The target is a nucleotidyltransferase domain-containing protein from Chloroflexota.

Target sequence: MAQKSVAEIITAVRDWCTRNPVKLCVLFGSQATGKARPDSDIDLAVWPSRPIEPLVKLDWLVALENLLDADVNLAIVSPLLDPVLGFELVRDGRLIFEAEPELWLKEQSRLWHAYNDTRPLRRTEREQLRQFAEEVRRGA

Starting minibinder, the first template: QPPIYESPEAILEALAELYAAYLDEPRKKRIKRRFRRLRDEEESGEAADSADSRRFREEAEEFIEELERQ

Modelled complex:
């Protein structure tokens, strides 16, 4: 069974985006970084043009899996998106579709700032987890 | 007996709500498989009142009830 290339994935998903209420779609994860194995999921982030219901999200997931003949990990981007995931999109993301010029450029800036604005809190969480791990190692 | 869903679309909506709510990957995979099959039946143009179509809908309804009891 032939595995789709990244170019084939981008072309197929871009066409799908033109037929659905999508304003932005980005490929990320191992497909975007070139580290995909044959059984790797295809990681897609989608910005819908309007809020979508669970039925629409699951319809999209199944449609994309059928289109690509592969497992898909579909992230619907919202203001509540985990800032760490947001940074991964900026770092590794490859643009598939944007409904308007420069939308991805503007979104990259927003995601980057959201990540940096939450950095002190995330640093504190890592410090707390590190302290917990040390306590477990000591057998306390 | 549990409520009868009024349409195949209502069953699909219930499956999608469960999919969004559950974190258990084996159950999510089963939900997705049943959802895909119902959509495939719809797109095939197969008669909605066929014995196979009715049985599959009944199985999906029973599955939903099982998950909701947990």

All structures and effects on binding described here are computed predictions, not laboratory measurements.

Step 1 changes the binder's E to K at position 13, A to V at 16, A to L at 20 and R to G at 36. On the target, E13 grazes L55, A16 nestles against P54, L55 and L58, A20 meets P54, and R36 engages V62, E65 and N66. Predicted binding is far weaker. No reliable pose emerges, perhaps because glycine forfeits the salt bridge to target E65 and valine crowds a tight spot.

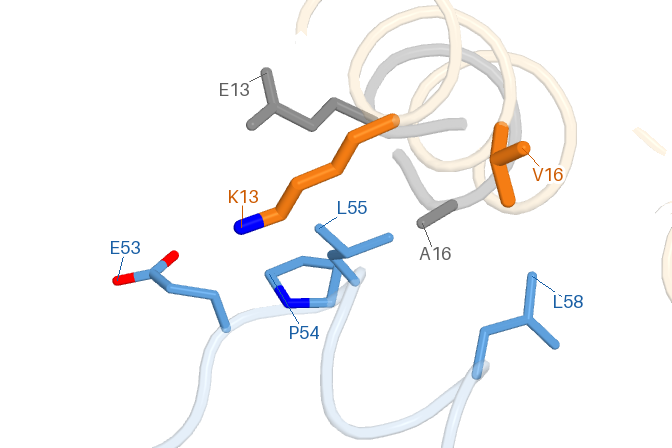
Binder V16 and K13 (orange; old side chains gray) are overlaid on the template beside target E53, P54, L55 and L58 (blue). The close-ups each come from a single predicted structure, whose polar contacts are dashed; the discussion ignores those that don't recur across predictions.

Step 2 substitutes K to W at position 32 and T for the arginine at 39. The old residues form salt bridges with target E65 and D59, respectively. The pair is computed to be highly unfavorable. The binder cannot be placed with confidence, plausibly because both acids lose a positive partner.

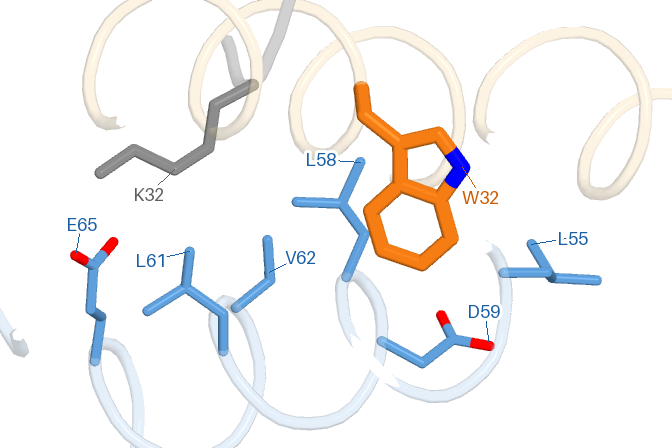
Binder W32 is overlaid near target L61, V62 and E65.

Step 3 makes L to R at position 12, R to Y at 39, D to N at 40 and E to V at 46. L12 brushes target L55 and R39 pairs with target D59; the others have no lasting contact. The set is predicted to be very harmful. The pose is uncertain, and no single substitution can be blamed.

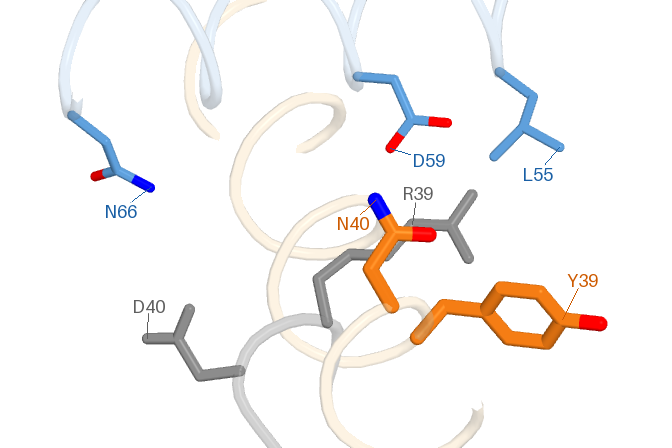
Binder Y39 and N40 are overlaid near target L55, D59 and N66.

Step 4 tries E to W at position 9, E to D at 13, L to Q at 15 and K to P at 32. The glutamates skim target L55, L15 skims target L58, and K32 lies along target L61, V62 and E65. Predicted binding is much weaker, with no dependable pose. Proline may disrupt the second helix as well as removing a salt bridge.

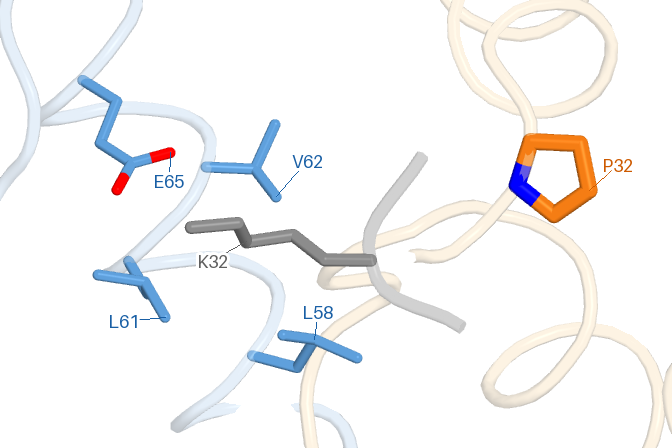
Binder P32 is overlaid near target L61, V62 and E65.

Step 5 combines L to S at position 12, E to V at 17, Y to E at 19 and A to L at 20. L12 grazes target L55, E17 and A20 meet target P54, and Y19 covers target L58 and L61. This is computed to be strongly unfavorable. Placement is unresolved, possibly because a carboxylate suits those leucines poorly compared with an aromatic ring.

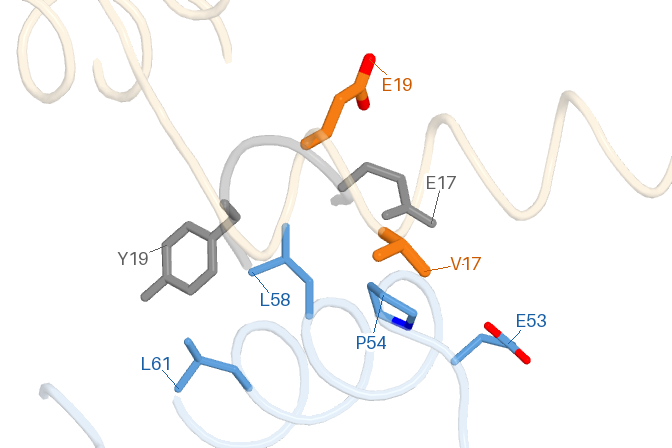
Binder E19 and V17 are overlaid near target P54, L58 and L61.

Step 6 changes E to P at position 13 and E to R at 17, residues that brush target L55 and rest on target P54, respectively. Predicted binding is far weaker. No clear pose results; a proline within the first helix probably distorts it, though the arginine may contribute.

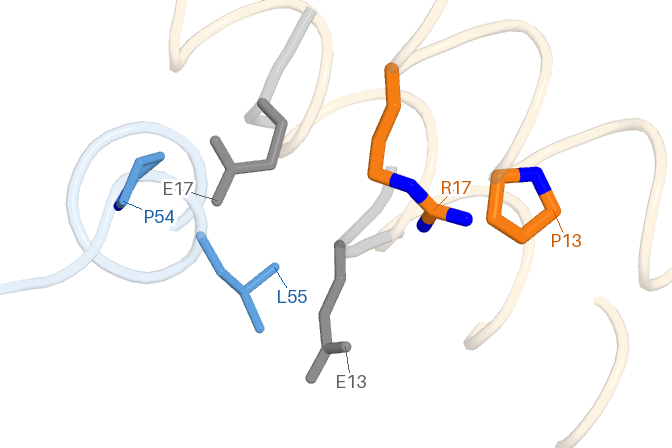
Binder R17 and P13 are overlaid near target P54 and L55.

Step 7 makes A to E at position 20 and Y to S at 22. A20 rests on target P54, while Y22, in a loop, has no stable contact. The pair is predicted to be helpful, and this variant becomes the template. E20 still meets target P54 and S22 stays out of the interface, so their contacts do not explain the gain.

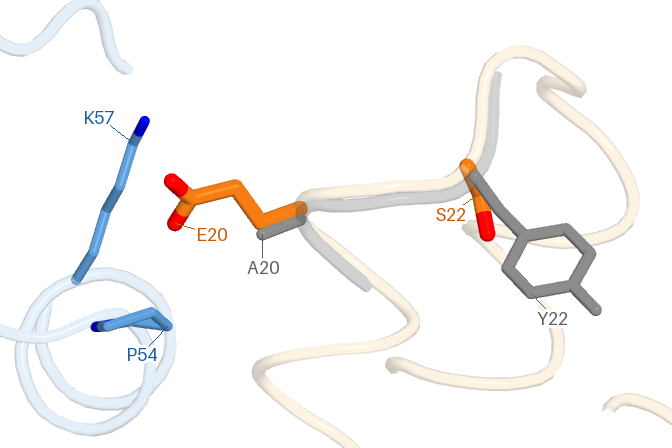
Binder substitutions E20 and S22 are shown with target P54 and K57.

Step 8 tries L to F at position 15, Y to R at 19, E to M at 20 and F to D at 35. On the target, L15 skims L58, Y19 covers L58 and L61, E20 meets P54, and F35 lies against L55, L58 and D59. The set is computed to be very unfavorable. No trustworthy pose remains, likely because charges replace both aromatic rings facing the target's leucines.

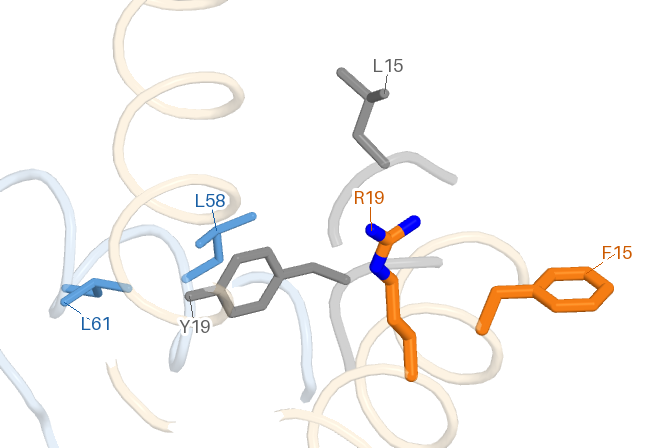
Binder R19 and F15 are overlaid near target L58 and L61.

Step 9 introduces Q to S at position 1, K to R at 29, R to Y at 39 and A to P at 51. Only R39 has a steady contact, its salt bridge to target D59. The substitutions are predicted to be harmless but no real help, so the template stays. Y39 leans on target D59 and V62, and binder D40 gains a hydrogen bond to target N66, which may together offset the lost bridge.

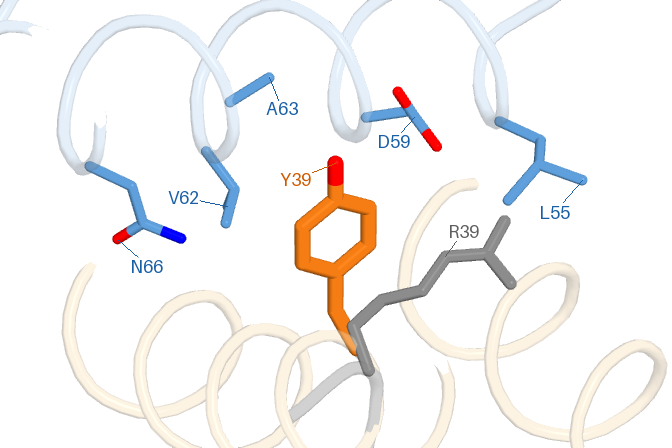
The binder's new Y39 is shown with target D59, V62 and N66.

Step 10 changes F to A at position 35 and R to Y at 36. F35 contacts target L55, L58 and D59; R36 touches target V62 and pairs with target E65. Predicted binding is much weaker. The pose becomes doubtful, presumably because a large nonpolar contact and a salt bridge disappear together.

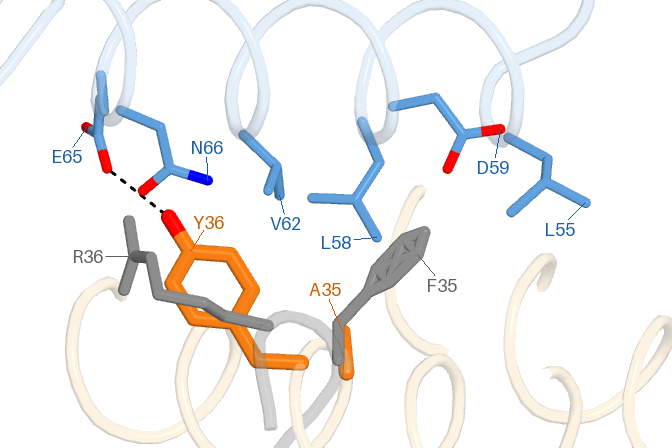
Binder substitutions Y36 and A35 are shown with target L55, L58, V62 and E65.

Step 11 combines E to Y at position 9, L to M at 15, E to I at 17 and R to L at 36. On the target, E9 now rests on L55, L15 grazes L58, E17 meets P54, and R36 engages V62 and E65. This is predicted to be very harmful. M15 keeps the glancing contact, but Y9, I17 and L36 hold none steadily, suggesting that added hydrophobicity cannot replace these charged side chains.

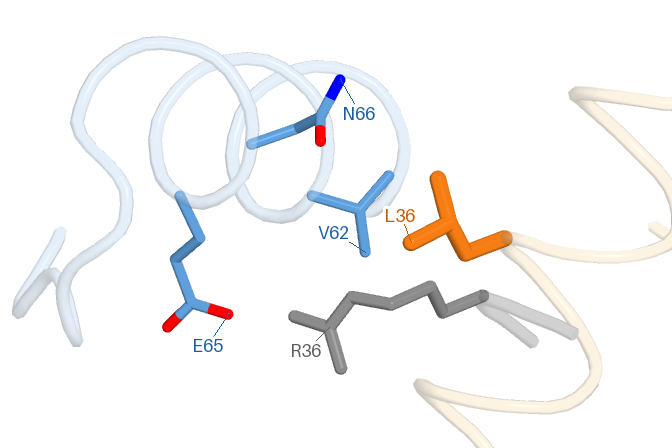
The binder's new L36 is shown with target V62, E65 and N66.

Step 12 substitutes A to M at position 16 and R to H at 39. A16 sits against target P54, L55 and L58, and R39 pairs with target D59. The result is computed to be highly unfavorable, with no reliable pose. Since step 9 tolerates losing R39, crowding by methionine is the likelier cause, although histidine is not tested alone.

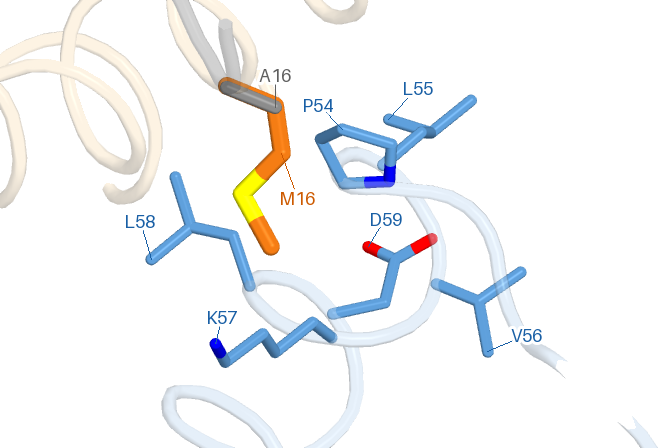
Binder M16 is overlaid near target P54, L55 and L58.

Step 13 makes L to V at position 15, A to L at 16, E to L at 20 and R to F at 36. The first three face the target patch of P54, L55 and L58, while R36 reaches target V62 and E65. Predicted binding is far weaker. Placement is uncertain, perhaps through both bulk at position 16 and a missing salt bridge.

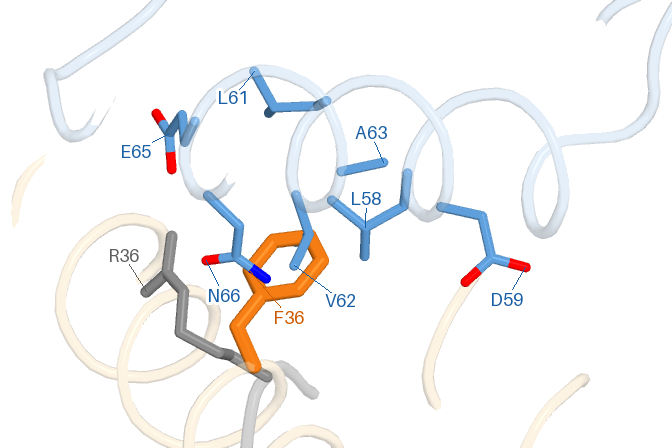
Binder F36 is overlaid near target V62, E65 and N66.

Step 14 tries A to L at position 16 and E to V at 20. Both old residues touch target P54, and A16 also meets target L55 and L58. The pair is predicted to be severely harmful. No convincing pose emerges; leucine may hold the helices apart, and valine is also a poor helix former.

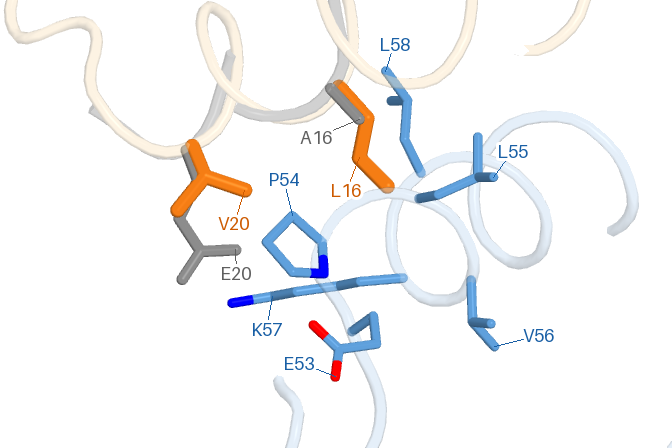
Binder L16 and V20 are overlaid near target P54, L55 and L58.

Step 15 changes E to L at position 9, L to M at 12, E to R at 13 and F to L at 63. Both glutamates rest on target L55, L12 grazes it, and F63 has no steady contact. Predicted binding is stronger, and all four substitutions enter the template. R13 keeps target L55 and adds a salt bridge to target E53, while L9 and M12 only brush L55 and L63 stays uninvolved. Binder R39 also settles against target D59, V62 and A63. Reversing the charge near E53 is a plausible cause, but no variant isolates it.

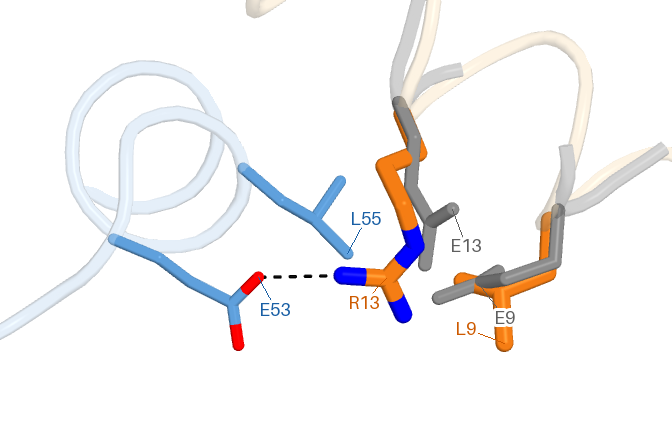
Binder substitutions R13 and L9 are shown with target E53 and L55.

Step 16 makes R to I at position 34 and E to L at 41, second-helix residues without lasting target contacts. The pair is computed to be unfavorable. Neither new residue engages the target, yet binder K32 loses its contact with target V62, and binder D40 its hydrogen bond to target N66. The helix may shift.

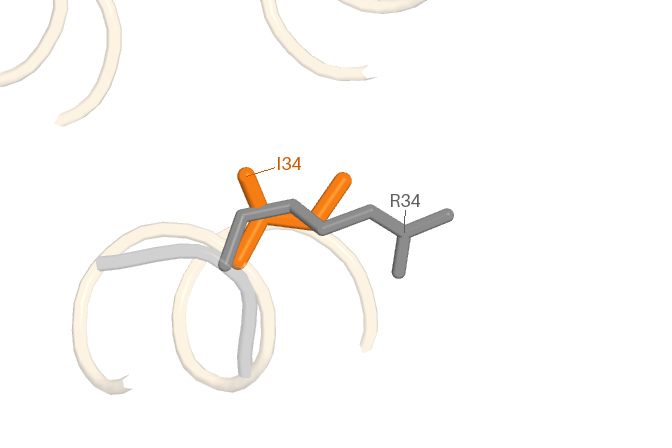
The binder's new I34 is shown, with no target residue close enough to draw.

Step 17 introduces P to E at position 3, Y to F at 19, R to Y at 39 and E to A at 42. Y19 covers target L58 and L61, and R39 engages target D59, V62 and A63; the others have no stable contact. Predicted binding is much weaker, without a dependable pose. Y39 is tolerated in step 9, so R39 may matter more in this template, or another change, such as losing the Y19 hydroxyl, may be responsible.

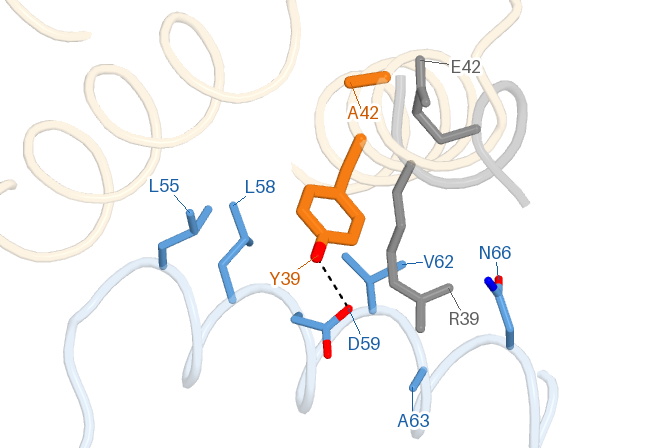
Binder substitutions Y39 and A42 are shown with target D59, V62 and A63.

Step 18 combines L to M at position 9, E to D at 17, Y to T at 19 and F to Y at 35. On the target, L9 brushes L55, E17 meets P54, Y19 covers L58 and L61, and F35 spans L55, L58, D59 and V62. The set is predicted to be very harmful. The pose is unresolved, possibly because threonine covers less surface and tyrosine forces a hydroxyl into the interface.

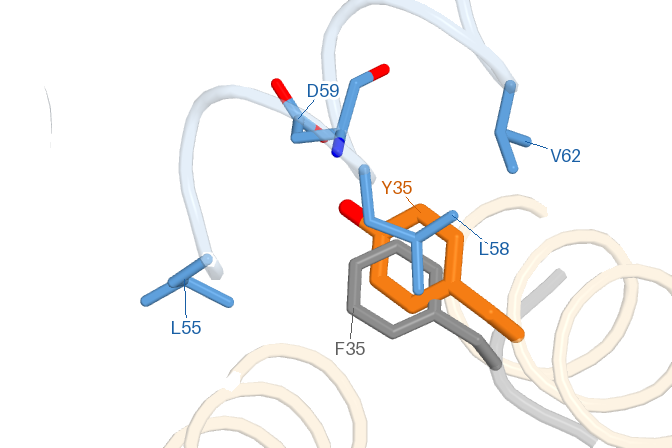
Binder Y35 is overlaid near target L55, L58, D59 and V62.

The best design carries the substitutions of steps 7 and 15, and its predicted binding is far stronger than that of the start, with a confidently modelled interface.

Final sequence: QPPIYESPLAIMRALAELYEASLDEPRKKRIKRRFRRLRDEEESGEAADSADSRRFREEAEELIEELERQ

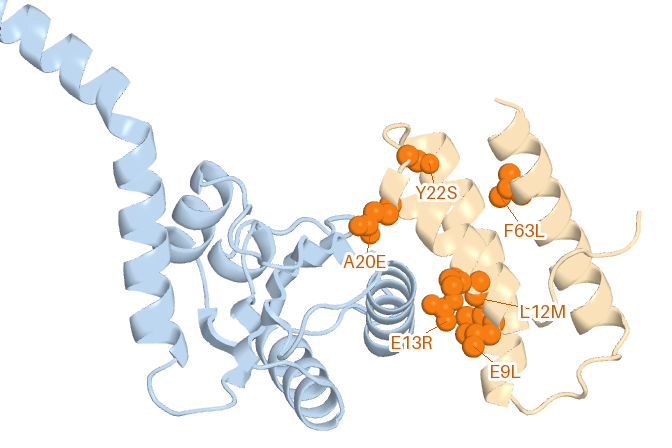
The final complex shows the target in pale blue, the binder in pale orange and side chains changed from the start as orange spheres.

The predictions favor two binder helices covering the target's nonpolar strip of P54, L55, L58, L61 and V62, with a small A16 and aromatic Y19 and F35 at the center, and E17 and E20 resting on target P54. Around it, they favor long, positive side chains matched to the target's acids: binder R13 to E53, K32 and R36 to E65, and R39 to D59, though tyrosine at 39 is tolerated in one setting. Binder D40 adds a hydrogen bond to target N66.

The predictions disfavor variants with bulk at position 16, charged or small residues at 19 or 35, uncharged residues at 32 or 36, or proline within either contacting helix. Because every step changes several residues, these preferences are inferences from combinations.